Researcher: The target is a bacterial type III effector, with this sequence: MPITTFINKVKTNQSVSFDDTMHIINEHYQYTPTTFSNGLGDNSVTNAAGSNEGSCKIFAFAQLNQLDQQHTLNLFGDFYHQDVLNDPDGNDHQNIRNFMQYGWEGIQFSETNSLRLK

The starting binder is a nanobody, numbered sequentially along its chain rather than by an antibody scheme: DVQLVESGGGLVQPGGSLRLSCAASGFTFSSYNAGWFRQAPGKEREFIGAISARSDEIYYAISERGRFTISRDNSKNTLYLQMNSLRPEDTAVYYCAAKDRRRGFITKPENYNYWGQGTLVTVSS

In silico complex, binder last:
């Protein structure tokens, strides 16, 4: 599937799965593991390069394609829609929960080259 | 009853490495997020990093620069901290802690249910 077709699905609020998101990213981009931080103040955390790679790929992809906060959350599929939303007091999926609270202001990559078009 | 017991601390030269262990007992360790904190003399307890119950999420303090690695082995009820390229500024008492998955952010000491008594790490020539 072309990237533009996938982005149009996401921007028109059509359902995508986490595996759909991973497939699109892995098909079209060369991935380089990158350190990034998520959140603001006392709740900010660092994701070391090579850790939490699903989150790294999603935030990099969404940033490159200028997706807003909600469209970016939807890229996580059931990790967001079920695991997080059905358990609002939970403490799993910290990257999703931080992004819900702090949005794009809380995301900072150490390098801008996590994803490059093939 | 509930115990977290750190080991592996000691004296190490600058640039050296040290591996800390934390043995958990008296609770279902595999159901808890787990983390490392440290406290240098005259300073407040500082978040180092944390690992999720299933080891699928690992987070570090914003100040971390890749020298430390957290891991766990749920079959042994053990949490680990690998510290490399140690500096005198890393001298502190290192604490392991366990957090109920239904409580707040992993970076905040007040959200952790159980604490070890700590192990001293001294980095000096």
């Amino acid at each position: 599937m072309p990237i533009t077709t996938f982005i149009n699905k996401v921007k028109t609020n059509q359902s995508v799965s986490f595996d759909d998101t991973m497939h699109i990213i892995n098909e079209h981009y060369q991935y380089t593991p990158t350190t990034f931080s998520n959140g603001l103040g006392d709740n900010s955390v660092t994701n070391a390069a090579g850790s939490n790679e699903g989150s790294c790929k999603i935030f990099a992809f969404a940033q490159l394609n200028q997706l807003d906060q909600q469209h970016t959350l939807n890229l996580f599929g059931d990790f967001y829609h079920q695991d997080v939303l059905n358990d609002p007091d939970g403490n799993d999926h910290q990257n999703i929960r931080n992004f819900m609270q702090y949005g794009w202001e809380g995301i900072q990559f150490s390098e801008t080259n996590s994803l490059r078009l093939k | 009853d509930v115990q977290l017991v750190e080991s592996g601390g000691g004296l190490v030269q600058p640039g050296g490495s040290l591996r800390l262990s934390c043995a958990a007992s008296g609770f279902t360790f595999s159901s808890y997020n787990a983390g490392w904190f440290r406290q240098a003399p005259g300073k407040e307890r500082e978040f180092i990093g944390a690992i999720s119950a299933r080891s699928d999420e690992i987070y570090y303090a914003i100040s971390e620069r890749g020298r430390f690695t957290i891991s766990r082995d749920n079959s042994k009820n053990t949490l680990y901290l690998q510290m490399n390229s140690l500096r005198p500024e890393d001298t502190a008492v290192y604490y392991c802690a366990a957090k109920d998955r239904r409580r707040g952010f992993i970076t905040k000491p007040e959200n952790y249910n159980y604490w070890g008594q700590g192990t001293l790490v001294t980095v000096s020539s």

Modeller: All structures and binding effects here are computed predictions, not experimental measurements.

Researcher: What happens when the binder takes R to S at position 103 and F to I at position 105?

Modeller: Computed binding goes down. Both positions lie in CDR3. R103 only grazes target D89 and N91, and S103 makes no lasting contact. F105 rests against target N43 and Q101, whereas I105 reaches only N43. Binder E57 gains a hydrogen bond to target H93, which apparently does not compensate.

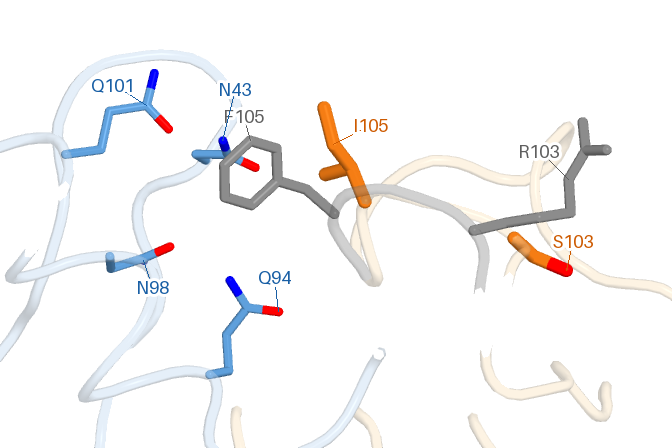
R to S at position 103 and F to I at position 105, with old side chains gray, new ones orange, and target N43, Q94, N98 and Q101 blue. Here and below, any dashes link polar atoms that lie close in one sampled model; only those that persist from model to model count as bonds in the text.

Researcher: And F to I at position 105 alone?

Modeller: That is also a poorer predicted binder than the start, which remains the baseline. The same E57 bond appears, and the contact with target Q101 again disappears. In this setting, the smaller isoleucine probably covers the surface less well than the aromatic ring.

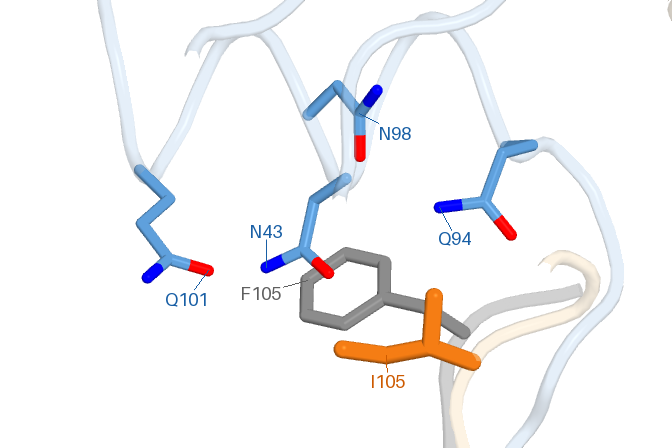
F to I at position 105, beside target N43, Q94, N98 and Q101.

Researcher: What about E to S at position 57, in CDR2?

Modeller: It is expected to reduce affinity sharply. E57 lies against target H93 and hydrogen-bonds to the backbone of H93 and Q94. Serine is uncharged and may be too short to reach those groups, but the variant has no reliable bound structure to confirm this.

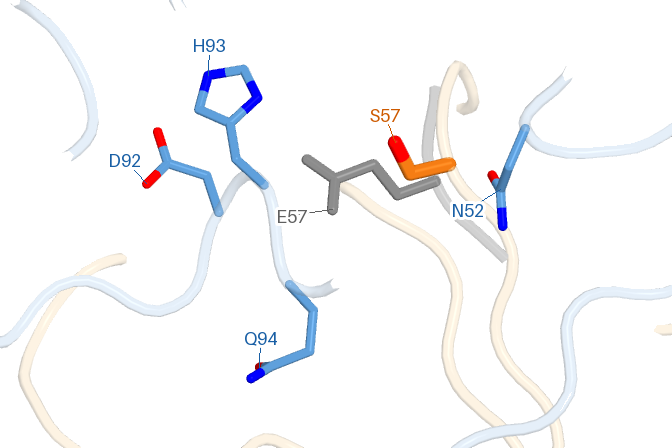
E to S at position 57, near target N52, D92, H93 and Q94.

Researcher: How does F to A at position 105 fare with T to V at position 107?

Modeller: The pair is predicted to be harmful. Alanine removes the ring that meets target N43 and Q101. Valine resembles threonine in shape but lacks the hydroxyl with which T107, also in CDR3, bonds to the backbone of target D42. Either loss could matter, and the new contacts are uncertain.

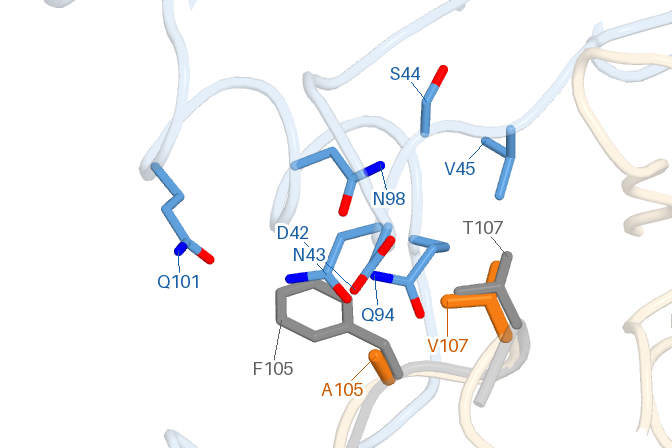
F to A at position 105 and T to V at position 107, with target residues including D42, N43 and Q101.

Researcher: What comes of D to Y at position 56 with I to P at position 106?

Modeller: Computed binding falls steeply. D56 in CDR2 just brushes target N52, as I106 in CDR3 does target V45 and Q94. Such light contacts do not explain the drop, and the variant cannot be placed with confidence. Proline might distort the loop, or tyrosine might crowd its neighbours.

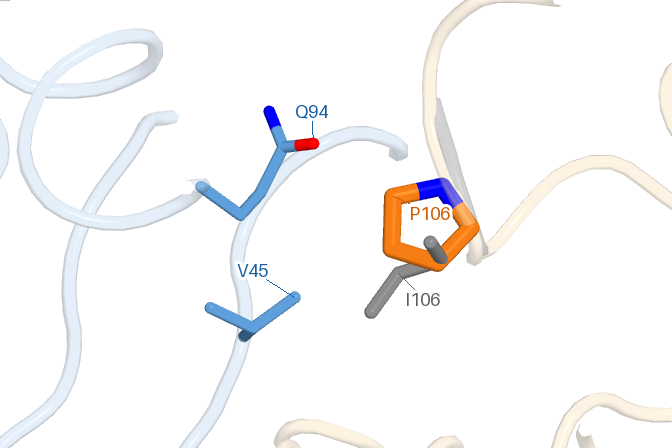
I to P at position 106, beside target V45 and Q94.

Researcher: And R to Q at position 101, in CDR3?

Modeller: Affinity is expected to decrease. R101 forms a salt bridge with target D92 and a backbone-to-backbone hydrogen bond with target N91. Neutral glutamine cannot keep the salt bridge, a plausible cost in this baseline, although its own placement is unresolved.

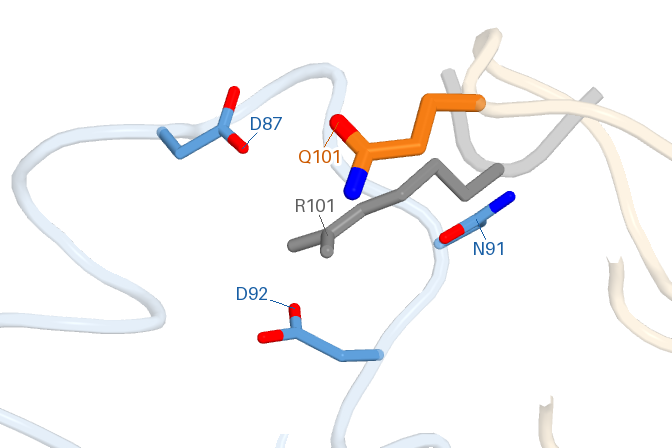
R to Q at position 101, near target D87, N91 and D92.

Researcher: Suppose G to T at position 104 accompanies F to I at position 105.

Modeller: Computed binding goes up, and this variant becomes the baseline. G104 scarcely meets target N91, while T104 sits against target D89. I105 keeps the contact with target N43, and binder K108 now touches target D42. Since I105 alone is unfavourable, the benefit appears to come from threonine, which adds contact surface and may steady a loop that glycine leaves flexible.

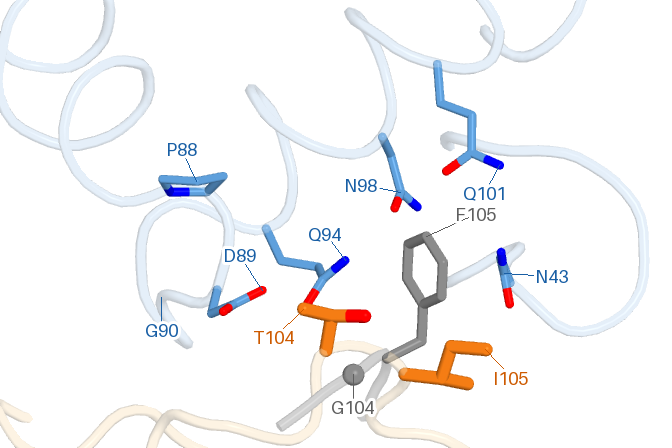
G to T at position 104 and F to I at position 105, with target residues including N43, D89 and Q94.

Researcher: From there, what do R to D at position 101 and R to Y at position 102 do?

Modeller: They make a far poorer predicted binder. In this baseline R101 forms a salt bridge with target D87 and leans on N91, while its CDR3 neighbour R102 skims target D89. No dependable complex emerges for the variant. Removing positive charges and adding a negative one beside this acidic loop probably causes repulsion, but the substitutions' separate shares are unknown.

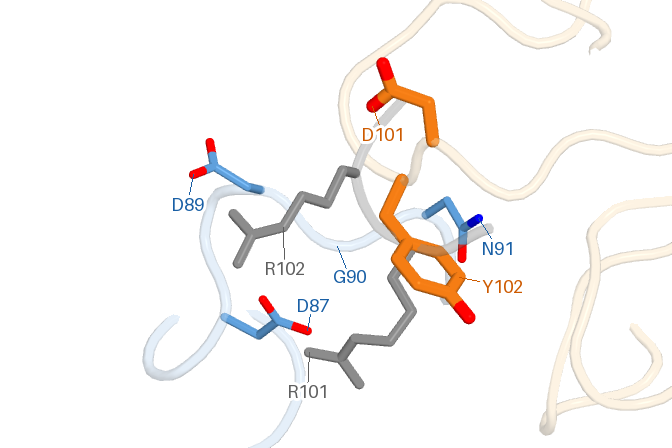
R to D at position 101 and R to Y at position 102, near target D87, D89, G90 and N91.

Researcher: What about I to N at position 58, in CDR2?

Modeller: This is expected to reduce affinity. The residue's backbone bond to target N52 survives, and N58 adds a hydrogen bond to target S51, so the contacts do not explain the loss. In general, a new polar bond need not repay the cost of stripping water from its partners.

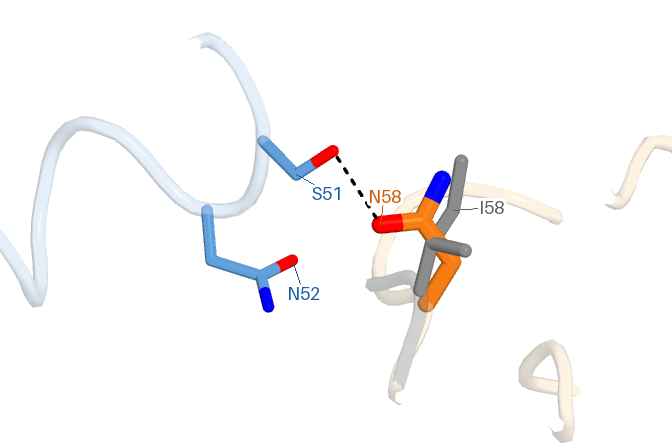
I to N at position 58, beside target S51 and N52.

Researcher: And K to S at position 99 with R to K at position 102?

Modeller: Computed binding is essentially unchanged, so the baseline stays. Both CDR3 positions remain peripheral, 99 near target N91 and 102 near target D89. Binder N33 gains a hydrogen bond to N91 and binder R103 a backbone bond with D89, while binder R101 loses its packing against N91. These shifts may roughly cancel.

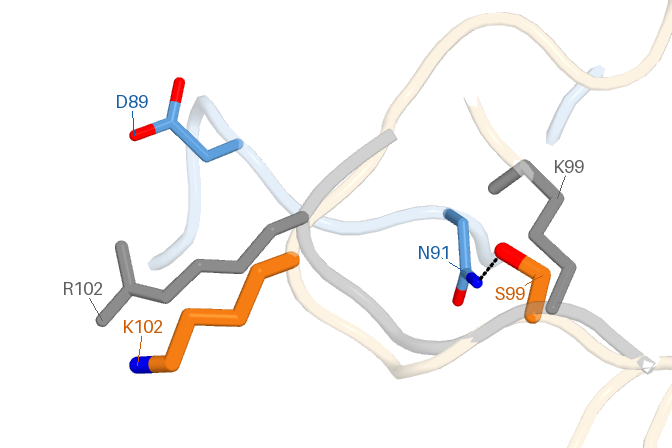
K to S at position 99 and R to K at position 102, near target D89 and N91.

Researcher: How about N to D at position 33 with D to R at position 100?

Modeller: Together they are predicted to be very harmful. N33 in CDR1 hydrogen-bonds to the backbone of target N91, and the backbone of D100 in CDR3 bonds to that same residue. The variant's arrangement is uncertain. Aspartate lacks asparagine's hydrogen-bond donor, and the charge reversal at 100 could unsettle CDR3, so either may contribute.

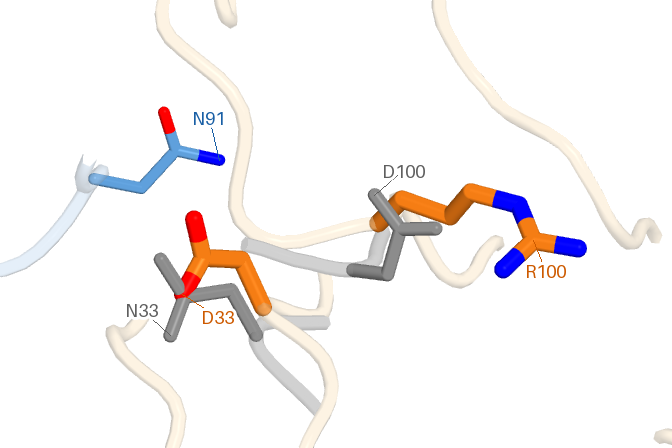
N to D at position 33 and D to R at position 100, with target N91.

Researcher: What does R to S at position 103 do by itself on this baseline?

Modeller: It is expected to enhance affinity, and it joins T104 and I105 in the baseline. R103 has no persistent contact here, whereas S103 lightly touches target D89, G90 and N91, and binder T104 gains contact with target R97. A small side chain may let the loop settle better. Its earlier pairing with I105, before T104 was present, shows that an unfavourable variant need not condemn each substitution in it.

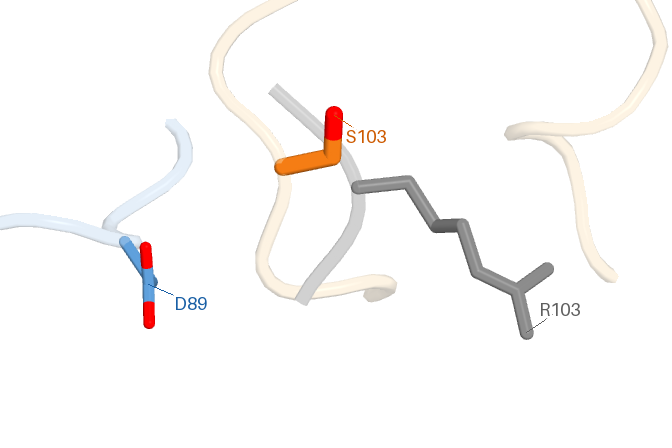
R to S at position 103, beside target D89.

Researcher: What follows from N to D at position 33 with T to H at position 107?

Modeller: Computed binding drops a long way. N33 contacts target N91 and bonds to its backbone, while T107 bonds to the backbone of target D42. Aspartate again removes a donor, and histidine may be too bulky to replace threonine. The new geometry is unclear, and neither substitution appears alone, so neither can be singled out.

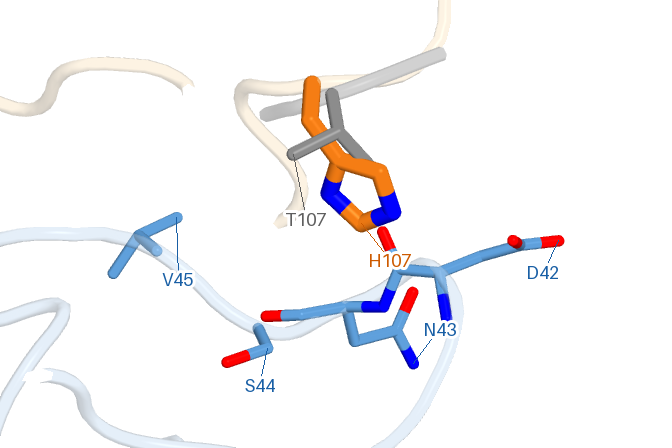
T to H at position 107, with the variant laid onto the baseline's pose near target D42, N43, S44 and V45.

Researcher: And E to N at position 57 with Y to I at position 59?

Modeller: That gives a much poorer predicted binder. E57 bonds to the backbone of target H93 and Q94. Y59, also in CDR2, nestles against target V45, N47, Q94 and N95 and bonds to the backbone of the latter pair. The variant has no trustworthy placement. Shortening and neutralising E57 is suspect, given the serine result, but branched isoleucine may also fit badly.

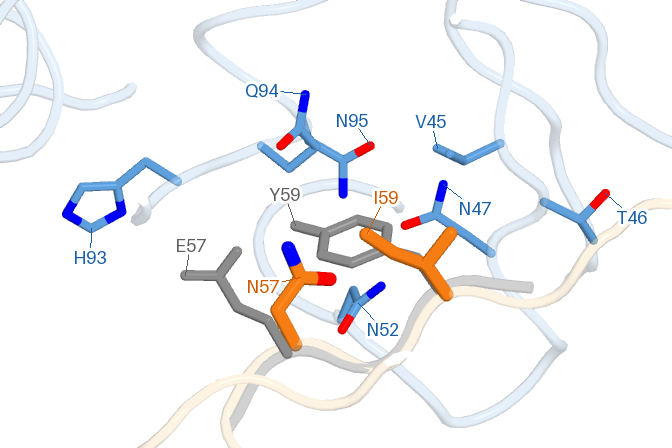
E to N at position 57 and Y to I at position 59, laid onto the baseline's pose with target residues including V45, N47, H93, Q94 and N95.

Researcher: What about T to Q at position 104?

Modeller: It is predicted to be harmless but no real help, so T104 stays. Both residues lie against target R97 and bond through their backbone to target Q94. Glutamine adds a hydrogen bond to the backbone of target P88 without evident benefit, suggesting that the shared contacts matter more.

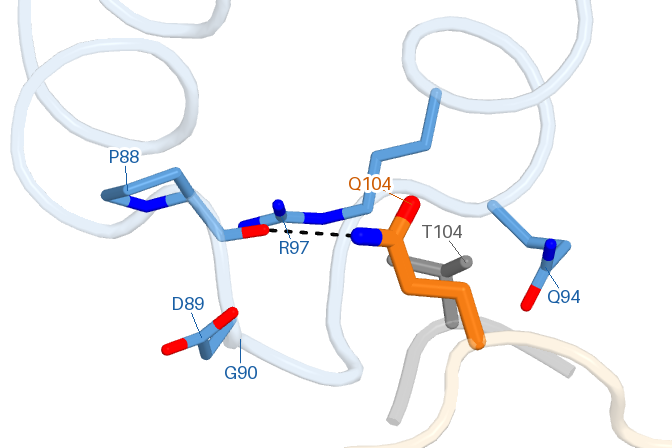
T to Q at position 104, near target P88, D89, G90, Q94 and R97.

Researcher: How does Y to M at position 59 fare with R to K at position 101?

Modeller: Computed binding rises, and both substitutions are kept. M59 loses tyrosine's hydrogen bonds but still fits against target V45, N47, Q94 and N95. Binder E57 gains packing against Q94 and hydrogen bonds to the backbone and side chain of N95. R101 by now only grazes target N91, as does K101, which preserves the charge. Flexible methionine may give E57 room to engage, though the effects of the two substitutions cannot be separated.

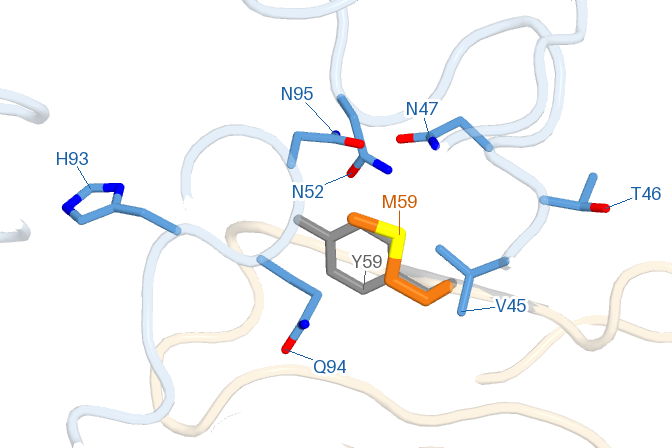
Y to M at position 59, with target residues including V45, N47, Q94 and N95.

Researcher: Which design is best overall?

Modeller: That last variant, a far better predicted binder than the start, with a confidently modelled interface. It carries M59, K101, S103, T104 and I105, and its sequence is: DVQLVESGGGLVQPGGSLRLSCAASGFTFSSYNAGWFRQAPGKEREFIGAISARSDEIMYAISERGRFTISRDNSKNTLYLQMNSLRPEDTAVYYCAAKDKRSTIITKPENYNYWGQGTLVTVSS

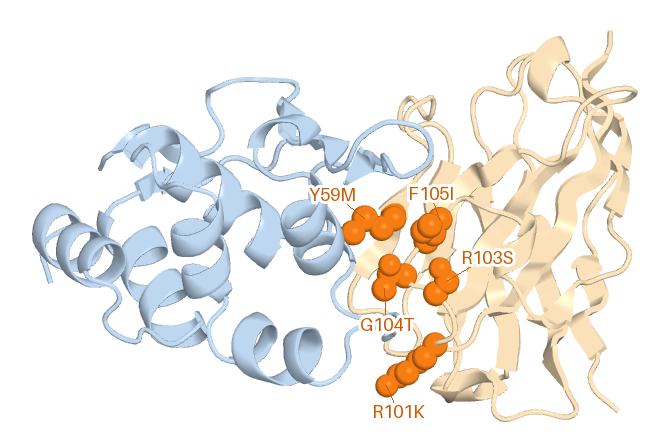
The whole final complex, with the target pale blue, the binder pale orange and side chains that differ from the start as orange spheres.

Researcher: What does this target want from a binder?

Modeller: The predictions favour glutamate at binder position 57, long enough to hydrogen-bond around target Q94 and N95. Position 59 needs a side chain that covers target V45, N47, Q94 and N95, and methionine serves without a ring or hydroxyl. Nearby, the backbones of binder I58 and framework Y60 and A61 hold target N52 and T46, with isoleucine preferred to asparagine at 58.

In CDR3, they favour a small serine at 103 and threonine or glutamine at 104, against target R97. Hydrophobic I105 and I106 cover target N43, V45 and Q94, although nothing shows isoleucine to be better than phenylalanine at 105. The best design also keeps hydrogen-bond donors at binder N33 and T107 for the backbone of target N91 and D42, and a positive K108 for a salt bridge with D42.

The predictions argue against shortening and neutralising E57, or removing the positive charge at 101 beside the target's acidic loop. Aspartate at 33, tyrosine at 56 or 102, isoleucine at 59, arginine at 100, alanine at 105, proline at 106, and valine or histidine at 107 also warrant caution, though each appears only alongside another substitution.